# A nanobody against a bacterial copper chaperone

The target was a copper chaperone from a Betaproteobacteria bacterium, possibly a single domain of it: MKTLVVAIEGMHCDGCAGTIQGLLAVEDGIKASTVSFKEGRARVLYDPAVIGESRIVAAIEKAGYKVVSAA

The starting binder was a nanobody (VHH) of 115 residues: QVQLQESGGGLVQAGGSLRLSCAASGSIANAVFLTWYRQAPGKQREWVATMESSGTTRYASSVEGRFTLSRDNAKNTVYLQMNSLKPEDTAVYYCNLETFTSEYWGQGTQVTVSS

A model of the two together, with the target as the first chain:
């Protein structure tokens, strides 16, 4: 299990954070996620044997949000 | 710094129940993830269950339907209710708290399920 912290631009309310969290929740290999509008970040608990960081970033960007950093 | 202390482990027969507690020395209100892991002898540590900051709970498929994660913010305590226990649930159970910047571990509590 690994954790990724993703900095996200384009969130303007808690509704945006909920949208991103919902998209992450359906990805195979993501065990848990928290998206914070206030922090402008997501923290993702994932299985690296199933899903990689690039896929996680792509899911967020597909929703229309810009990923500034991921580590 | 947050310190975590697990309790409630012990010996139980298959089919039995145990409730684990994880008491935090500080507030858990800002936790991003509250997680239980377990480690059986000679095996890699295994993810069991996580509570997200929203209160949503996630479970490993091996425990879903049998284990229930909850919390009491007033007591700064996380609980793992384990029902229908099986010998393969035998492990040291570790509590884990993550914030956006930090990670804290308890020292573990032994759960032994006899057949």
């Amino acid at each position: 299990m690994k954790t990724l912290v993703v900095a996200i631009e384009g969130m303007h309310c808690d509704g945006c954070a909920g949208t991103i969290q919902g998209l992450l929740a359906v990805e195979d290999g993501i065990k848990a996620s928290t998206v914070s509008f206030k922090e402008g970040r997501a923290r993702v608990l994932y299985d690296p044997a199933v899903i990689g960081e690039s896929r996680i970033v792509a899911a967020i960007e597909k929703a229309g949000y810009k990923v500034v950093s991921a580590a | 710094q947050v310190q975590l202390q697990e309790s409630g482990g012990g010996l139980v027969q298959a089919g039995g129940s145990l409730r684990l507690s994880c008491a935090a020395s500080g507030s858990i209100a800002n936790a991003v993830f509250l997680t239980w892991y377990r480690q059986a002898p000679g095996k890699q540590r295994e993810w069991v269950a996580t509570m997200e900051s929203s209160g949503t709970t996630r479970y490993a498929s091996s425990v879903e339907g049998r284990f229930t994660l909850s919390r009491d913010n007033a007591k700064n305590t996380v609980y793992l209710q384990m029902n229908s226990l099986k010998p393969e649930d035998t492990a040291v159970y570790y509590c884990n708290l993550e914030t956006f910047t930090s990670e804290y571990w308890g020292q573990g509590t032994q759960v032994t399920v006899s057949s």

The site lay mainly on the target's strands, around Lys31 to Ser36 and Arg41 to Leu45, with Glu39 in the loop between them. The binder's CDR1 and CDR2 met target Ala32 to Thr34, its CDR3 lay around target Arg43, and its framework residues Tyr37 and Trp47 touched target Met1. Numbering is sequential along each chain and follows no antibody scheme.

All structures and effects described here were computed and may not reflect real binding. Each candidate was built on, and compared with, the best design so far, called the working design.

## CDR1 and CDR2 along the target's strands

The first candidate was F33L+E52L. Binder Phe33 had rested on target Ala32, Ser33, Arg43, Val44 and Leu45, while binder Glu52 had touched target Ala32 and hydrogen-bonded to Gln21 and the Ser33 backbone. Scored against the target, the variant showed a large predicted loss in affinity. It could not be placed reliably on the site. A leucine side chain cannot make glutamate's hydrogen bonds, which may have contributed, but the two changes were not separated.

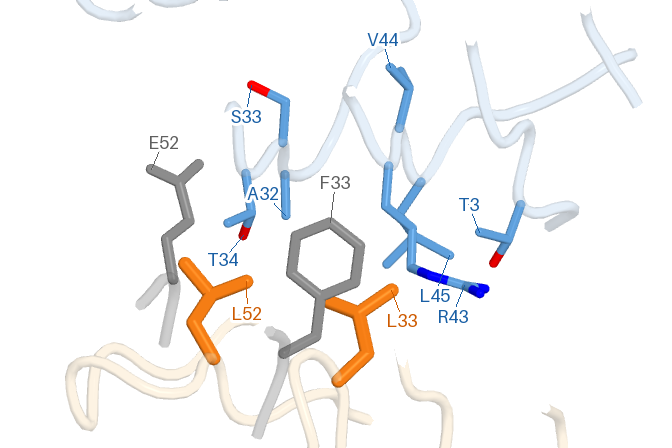
F33L+E52L, with old side chains in gray, new ones in orange, and target residues including Ala32, Ser33, Arg43 and Leu45 in blue. The close-ups each come from a single predicted structure, whose polar contacts are dashed; a bond that most other predictions lack is treated as absent in the text.

F33D+S53L altered the same phenylalanine along with binder Ser53, which had only grazed target Thr34. The pair seemed to diminish predicted affinity greatly, and no dependable binding geometry emerged. One plausible cost was burying aspartate's charge against the nonpolar side chains of target Ala32 and Leu45.

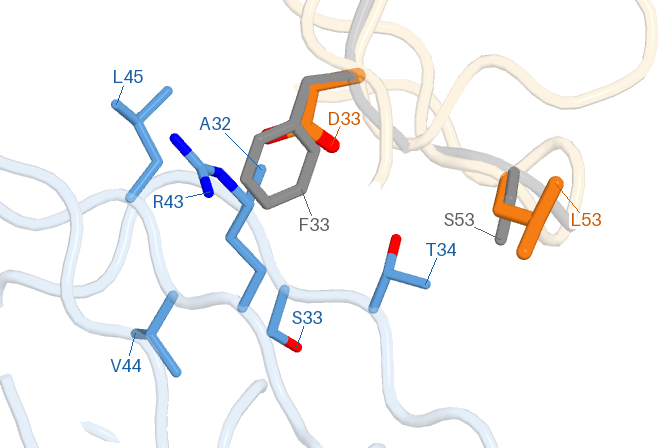
F33D+S53L laid onto the earlier design's pose, near target Ala32, Thr34, Arg43 and Leu45.

S53T+S54T added a methyl group to each of two binder serines, Ser53 beside target Thr34 and Ser54, which had no steady partner. There was reason to expect weaker binding. The modelled complex was uncertain, and the sparse original contacts did not explain the loss.

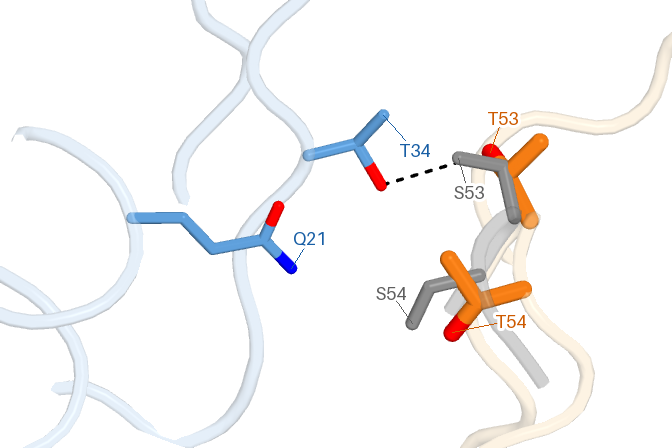
S53T+S54T beside target Gln21 and Thr34.

E52L+T99S replaced the binder glutamate that bonded to target Gln21 and Ser33, together with binder Thr99, whose backbone bonded to target Arg43. The computed result was a large loss in affinity, with no settled pose. Serine can offer the same backbone bond as threonine, so the missing glutamate seemed the likelier cause, though it was not tested alone.

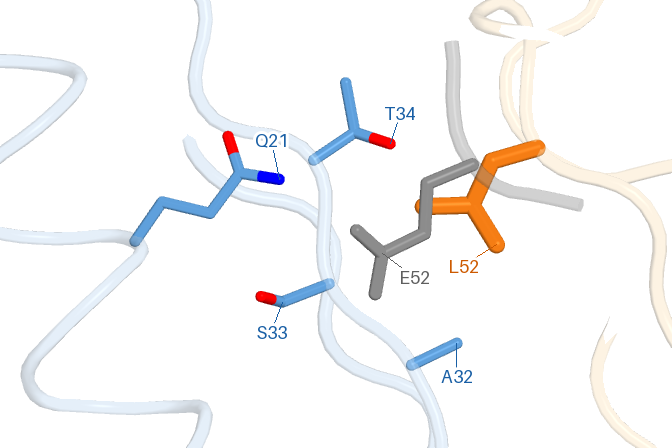
E52L beside target Gln21, Ala32, Ser33 and Thr34.

F33L+E52N again changed the binder ring lying between target Ala32 and Leu45, this time with a shorter, neutral amide replacing the glutamate that reached target Gln21. It seemed to diminish modelled affinity sharply. No new contacts could be trusted. Polarity at binder position 52 was evidently not enough in this pairing, perhaps because reach or charge also mattered.

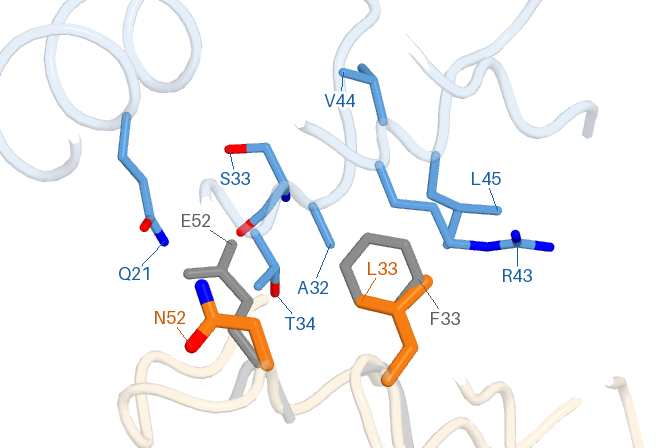
F33L+E52N overlaid on the earlier design's pose, with target Gln21, Ala32, Ser33, Arg43 and Leu45.

F33V changed only the binder phenylalanine that spanned the target strands carrying Ala32 and Arg43. Binding was expected to be much weaker, and the binder found no convincing position. Valine is short and branches next to the backbone, so it may have been unable to reach across this patch. The starting sequence remained the working design.

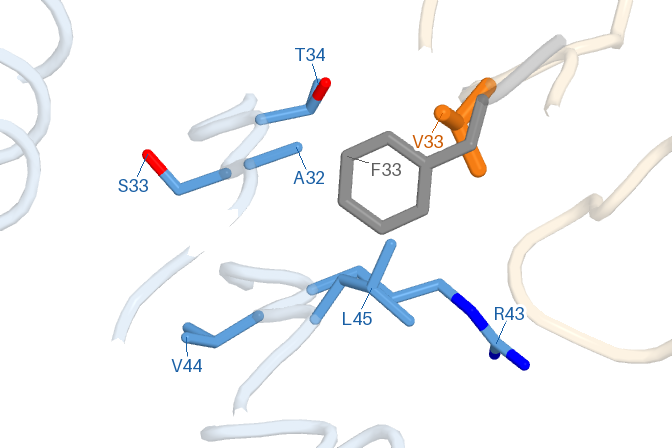
F33V laid onto the earlier design's pose, facing target Ala32 to Thr34 and Arg43 to Leu45.

## CDR3 and its neighbours around target Arg43

E98D+T101Y changed two CDR3 residues. Binder Glu98 had made a hydrogen bond to target Thr3 and a salt bridge with target Arg43, which binder Thr101 had scarcely reached. Scored against the target, the variant showed a predicted gain in affinity and became the working design.

Binder Asp98 kept the salt bridge and lay against target Arg43, giving up the bond to Thr3. Binder Tyr101 leaned on target Glu39 and Arg41 and hydrogen-bonded to Glu39. Elsewhere, binder Trp47 gained contact with target Leu45, and binder Phe100 lost its backbone bond to target Arg43. The tyrosine plausibly helped by covering more of this charged surface, although either change could have contributed.

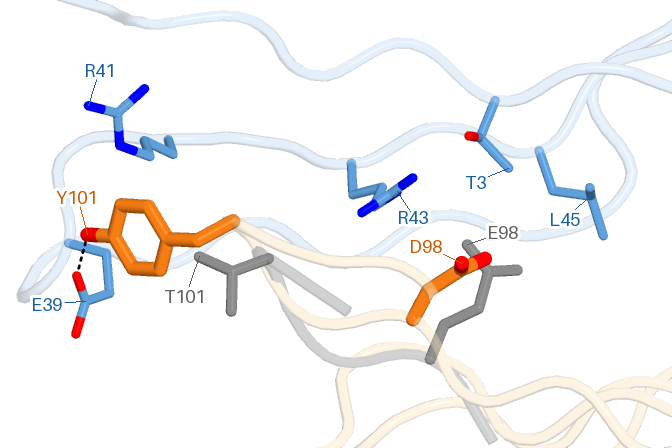
E98D+T101Y with target Thr3, Glu39, Arg41 and Arg43.

F33T+E52S put small hydroxyl side chains in place of binder Phe33, on the target's strands, and binder Glu52, which now touched target Ala32 and bonded to the Ser33 backbone. The pair seemed to diminish predicted affinity greatly, leaving the complex poorly defined. Both replacements may have been too short for the surfaces they faced.

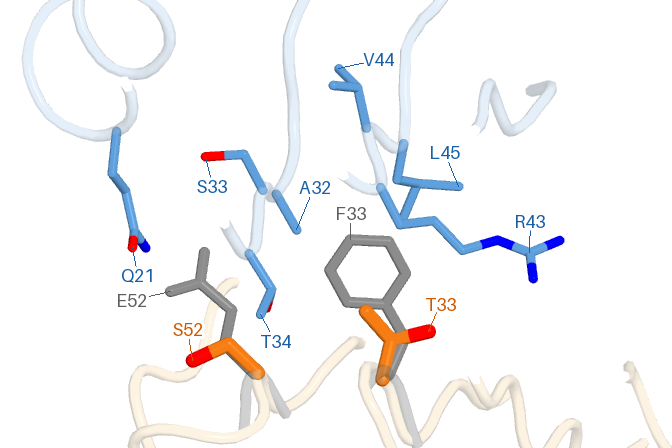
F33T+E52S superimposed on the earlier design's pose, near target Gln21, Ala32, Ser33 and Arg43.

F100Y added a hydroxyl to the binder ring that sat among target Ser36, Glu39, Arg41, Ala42 and Arg43. There was reason to expect much weaker binding. With no reliable pose, the cause could only be guessed: a polar group at the ring's tip may have been crowded, or buried without a partner.

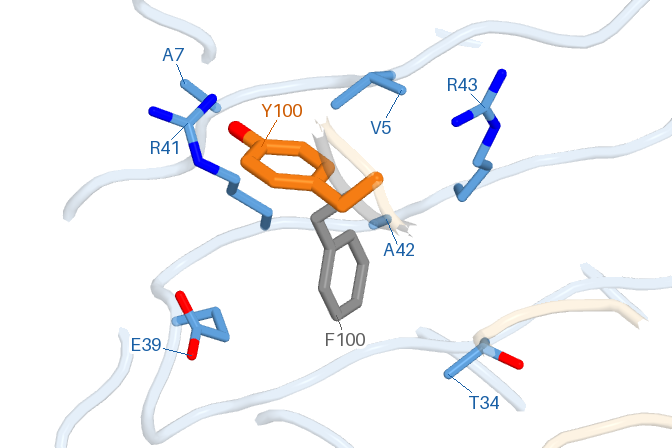
F100Y laid onto the earlier design's pose, among target residues including Glu39, Arg41, Ala42 and Arg43.

## The surface from target Thr34 to Leu45

V32L+S53P changed two binder residues near target Thr34. Val32 had bonded to it through the backbone and rested against both it and target Arg43, whereas Ser53 had merely brushed it. The prediction was a large loss in affinity, without a credible pose. Leucine may have crowded the site, or proline may have distorted CDR2.

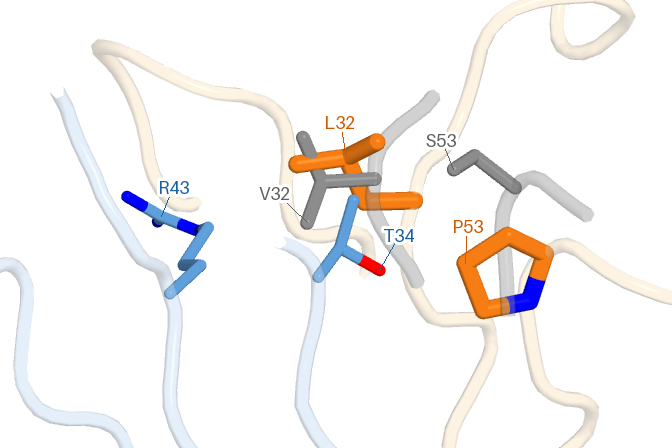
V32L+S53P next to target Thr34 and Arg43.

V32D+F100T replaced that same valine and the binder ring lying between target Ser36 and Arg43. It seemed to diminish computed affinity. Binder Asp32 kept the backbone bond to target Thr34 and formed a salt bridge with Arg43, but binder Thr100 hardly reached target Arg41 and Arg43.

Binder Asp98 regained a bond to target Thr3 while losing its packing on Arg43. Binder Tyr101 lost its bond to target Glu39, and binder Trp47 left target Leu45. The added salt bridge apparently could not offset the loss of the ring and these neighbouring contacts.

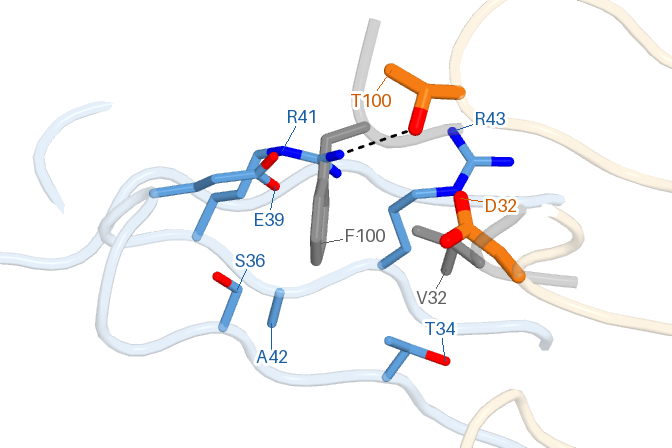
V32D+F100T with target Thr34, Ser36, Glu39, Arg41 and Arg43.

S53N put an amide in place of the binder serine that skimmed target Thr34. Binding was expected to be weaker. Asn53 touched that threonine just as lightly, so the contacts offered no explanation.

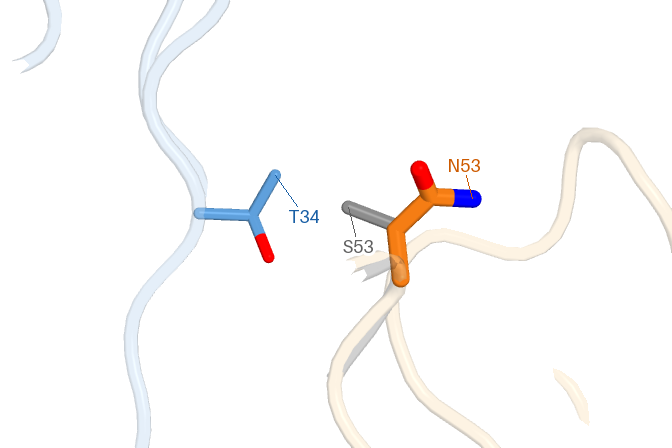
S53N beside target Thr34.

T50I changed a binder CDR2 residue that had lain against target Ala32 and Leu45. Scored against the target, it showed a large predicted loss in affinity, and its placement was uncertain. Although isoleucine suits such nonpolar neighbours chemically, there may have been no room for it, or the threonine hydroxyl may have supported the binder's own structure.

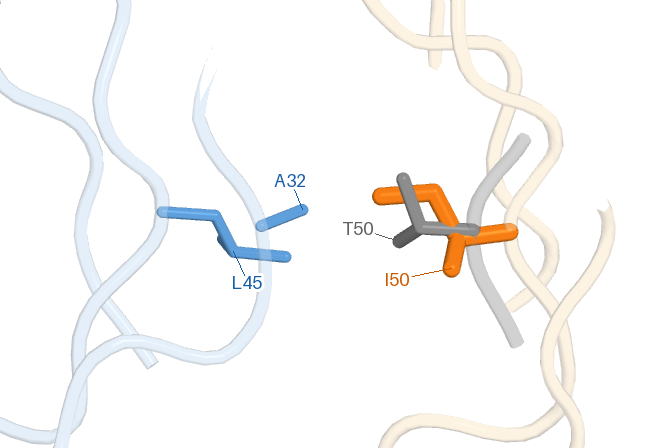
T50I facing target Ala32 and Leu45.

V32Q introduced a longer, polar side chain where binder Val32 had met target Thr34 and Arg43. It seemed to diminish modelled affinity severely, and gave no trustworthy complex. Together with the leucine and aspartate candidates, this suggested that the position accommodated compact side chains more readily than long ones.

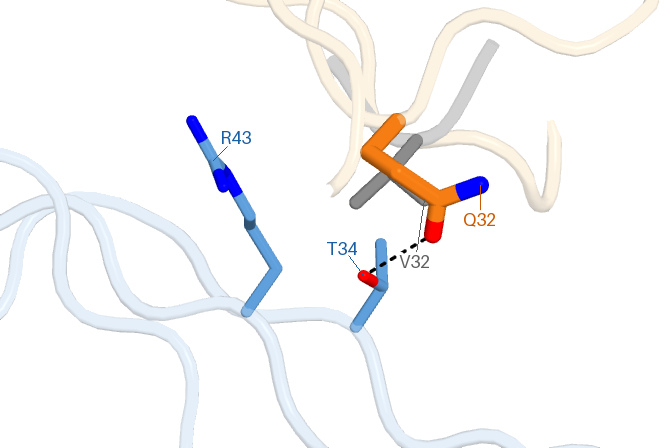
V32Q near target Thr34 and Arg43.

## CDR3 at target Glu39 to Arg43, and the adjoining loops

R58E+F100L reversed the charge of binder Arg58, which had lightly touched target Lys31 and Ala32, and replaced the binder ring lying between target Ser36 and Arg43. There was reason to expect much weaker binding.

Binder Glu58 only grazed target Lys31. Binder Leu100 met target Glu39, Arg41 and Ala42 and made a backbone bond to Arg41, but no longer covered Ser36 or Arg43. Although binder Phe33 gained target Thr3, binder Trp47 lost target Leu45, binder Thr50 lost target Ala32, and binder Glu52 lost its bond to target Ser33. Such scattered losses suggested a shift of the whole binder, which either change could have caused.

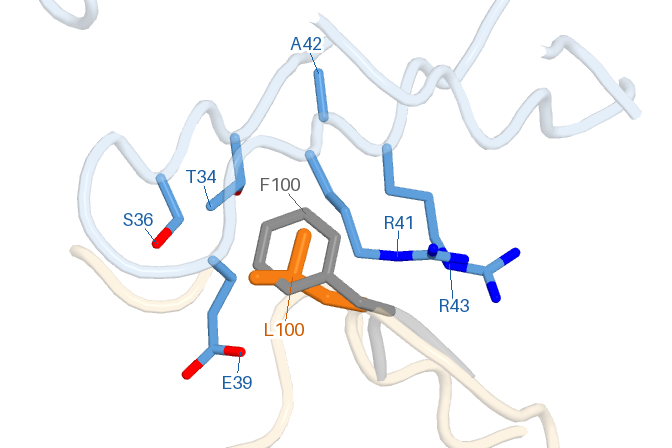
F100L among target Ser36, Glu39, Arg41, Ala42 and Arg43.

D98I+F100S removed both the binder carboxylate paired with target Arg43 and the ring lying against that arginine. The computed outcome was a large loss in affinity, with no well-defined pose. Losing charge pairing and broad packing together probably left CDR3 with little to hold it in place.

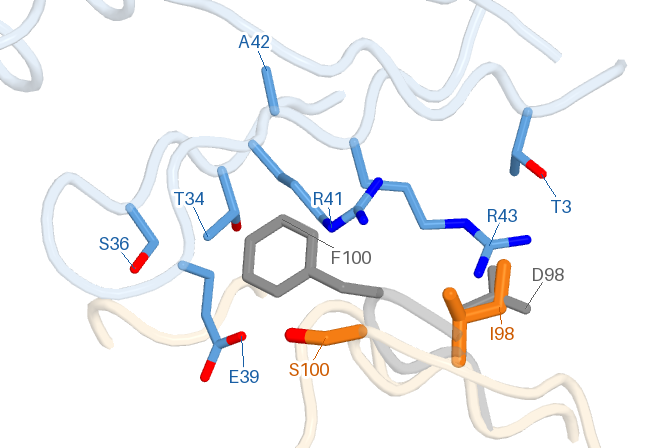
D98I+F100S overlaid on the earlier design's pose, with target Thr3, Ser36, Glu39, Arg41 and Arg43.

Y101Q replaced the binder tyrosine that had lain on target Glu39 and Arg41 and bonded to Glu39. It seemed to diminish predicted affinity greatly. Binder Gln101 made only glancing contact with those residues, and a new hydrogen bond from binder Ser53 to target Thr34 did not compensate. This single change supported a role for the tyrosine itself, probably because a rigid ring covers long charged side chains better than a flexible amide does.

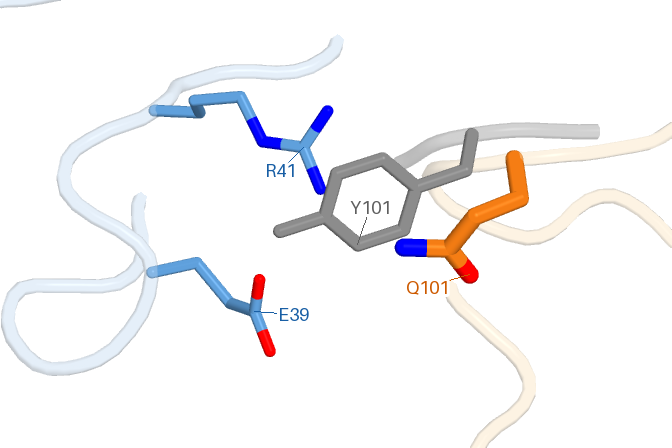
Y101Q beside target Glu39 and Arg41.

F33L+T99G was made on a working design that still carried only E98D+T101Y. Binder Phe33 had covered target Ala32, Ser33 and Arg43 to Leu45, and binder Thr99 had bonded to target Arg43 through its backbone. There was reason to expect stronger binding, and both changes were carried forward.

Binder Leu33 retained target Ala32, Ser33 and Arg43, and binder Gly99 kept the backbone bond. Binder Ser53 now rested on target Thr34 and made a backbone bond to it, while binder Arg58 settled against target Ala32. Glycine's flexibility or leucine's smaller size may have let the loops seat more closely. The earlier F33L candidates had lacked binder Glu52 and the CDR3 changes, so leucine's value probably depended on its surroundings.

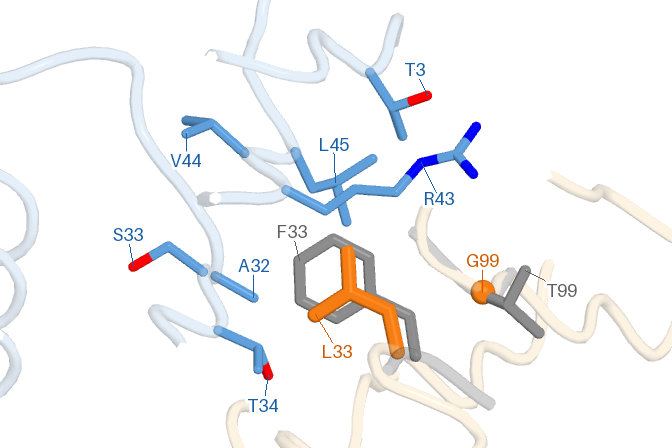
F33L+T99G with target Ala32, Ser33, Thr34, Arg43 and Leu45.

F100W enlarged the binder ring that sat among target Ser36, Glu39, Arg41, Ala42 and Arg43. Scored against the target, it showed a predicted gain in affinity and became the working design. Binder Trp100 kept all those partners, added target Thr34 and restored the backbone bond to Arg43. Binder Tyr101 reached target Val5, while binder Leu33 lost target Ala32 and binder Glu103 lost a salt bridge with target Arg43. The indole probably filled the site more fully without presenting a hydroxyl as tyrosine had.

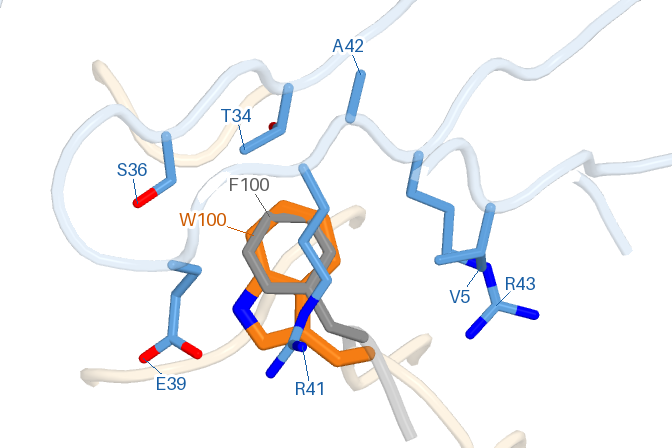
F100W among target Val5, Thr34, Ser36, Glu39, Arg41 and Arg43.

## The whole interface

The best design carried F33L+E98D+T99G+F100W+T101Y and was predicted, with a confidently modelled interface, to bind far better than the start: QVQLQESGGGLVQAGGSLRLSCAASGSIANAVLLTWYRQAPGKQREWVATMESSGTTRYASSVEGRFTLSRDNAKNTVYLQMNSLKPEDTAVYYCNLDGWYSEYWGQGTQVTVSS

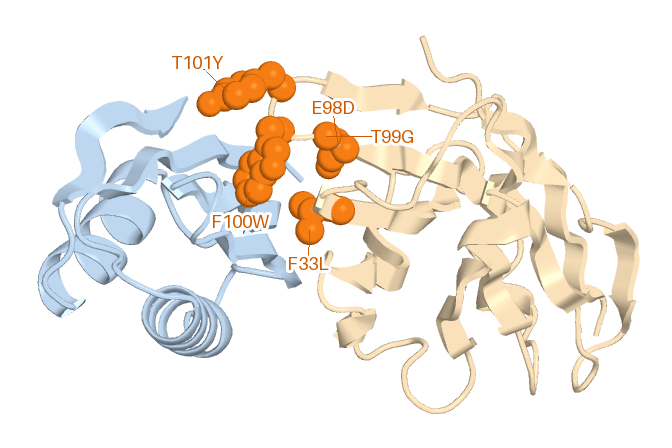
The whole final complex, with the target in pale blue, the binder in pale orange, and side chains that differ from the start as orange spheres.

The predictions favored a binder organised around target Arg43. Binder Asp98 supplied the opposite charge, and the backbones of Gly99, Trp100 and Ser102 hydrogen-bonded to that arginine. Binder position 100 did best with a large aromatic side chain, tryptophan ahead of phenylalanine. Position 101 favored tyrosine, which ended up against target Val5 and Arg41, hydrogen-bonded to the latter.

Along target Ala32 to Thr34, the favored binder residues were a compact Val32, a nonpolar leucine or phenylalanine at 33, a small Thr50 and Ser53, and Glu52 bonded to the target's backbone. Leucine at 33 scored well only alongside Glu52 and the altered CDR3, including Gly99. Framework Tyr37 and Trp47 covered target Met1 but were never varied.

Among single changes to the binder, the predictions disfavored tyrosine at 100, glutamine at 32 or 101, valine at 33, isoleucine at 50 and asparagine at 53. They also disfavored every candidate that removed Glu52, the acid at 98 or the ring at 100, although each of those carried a second change.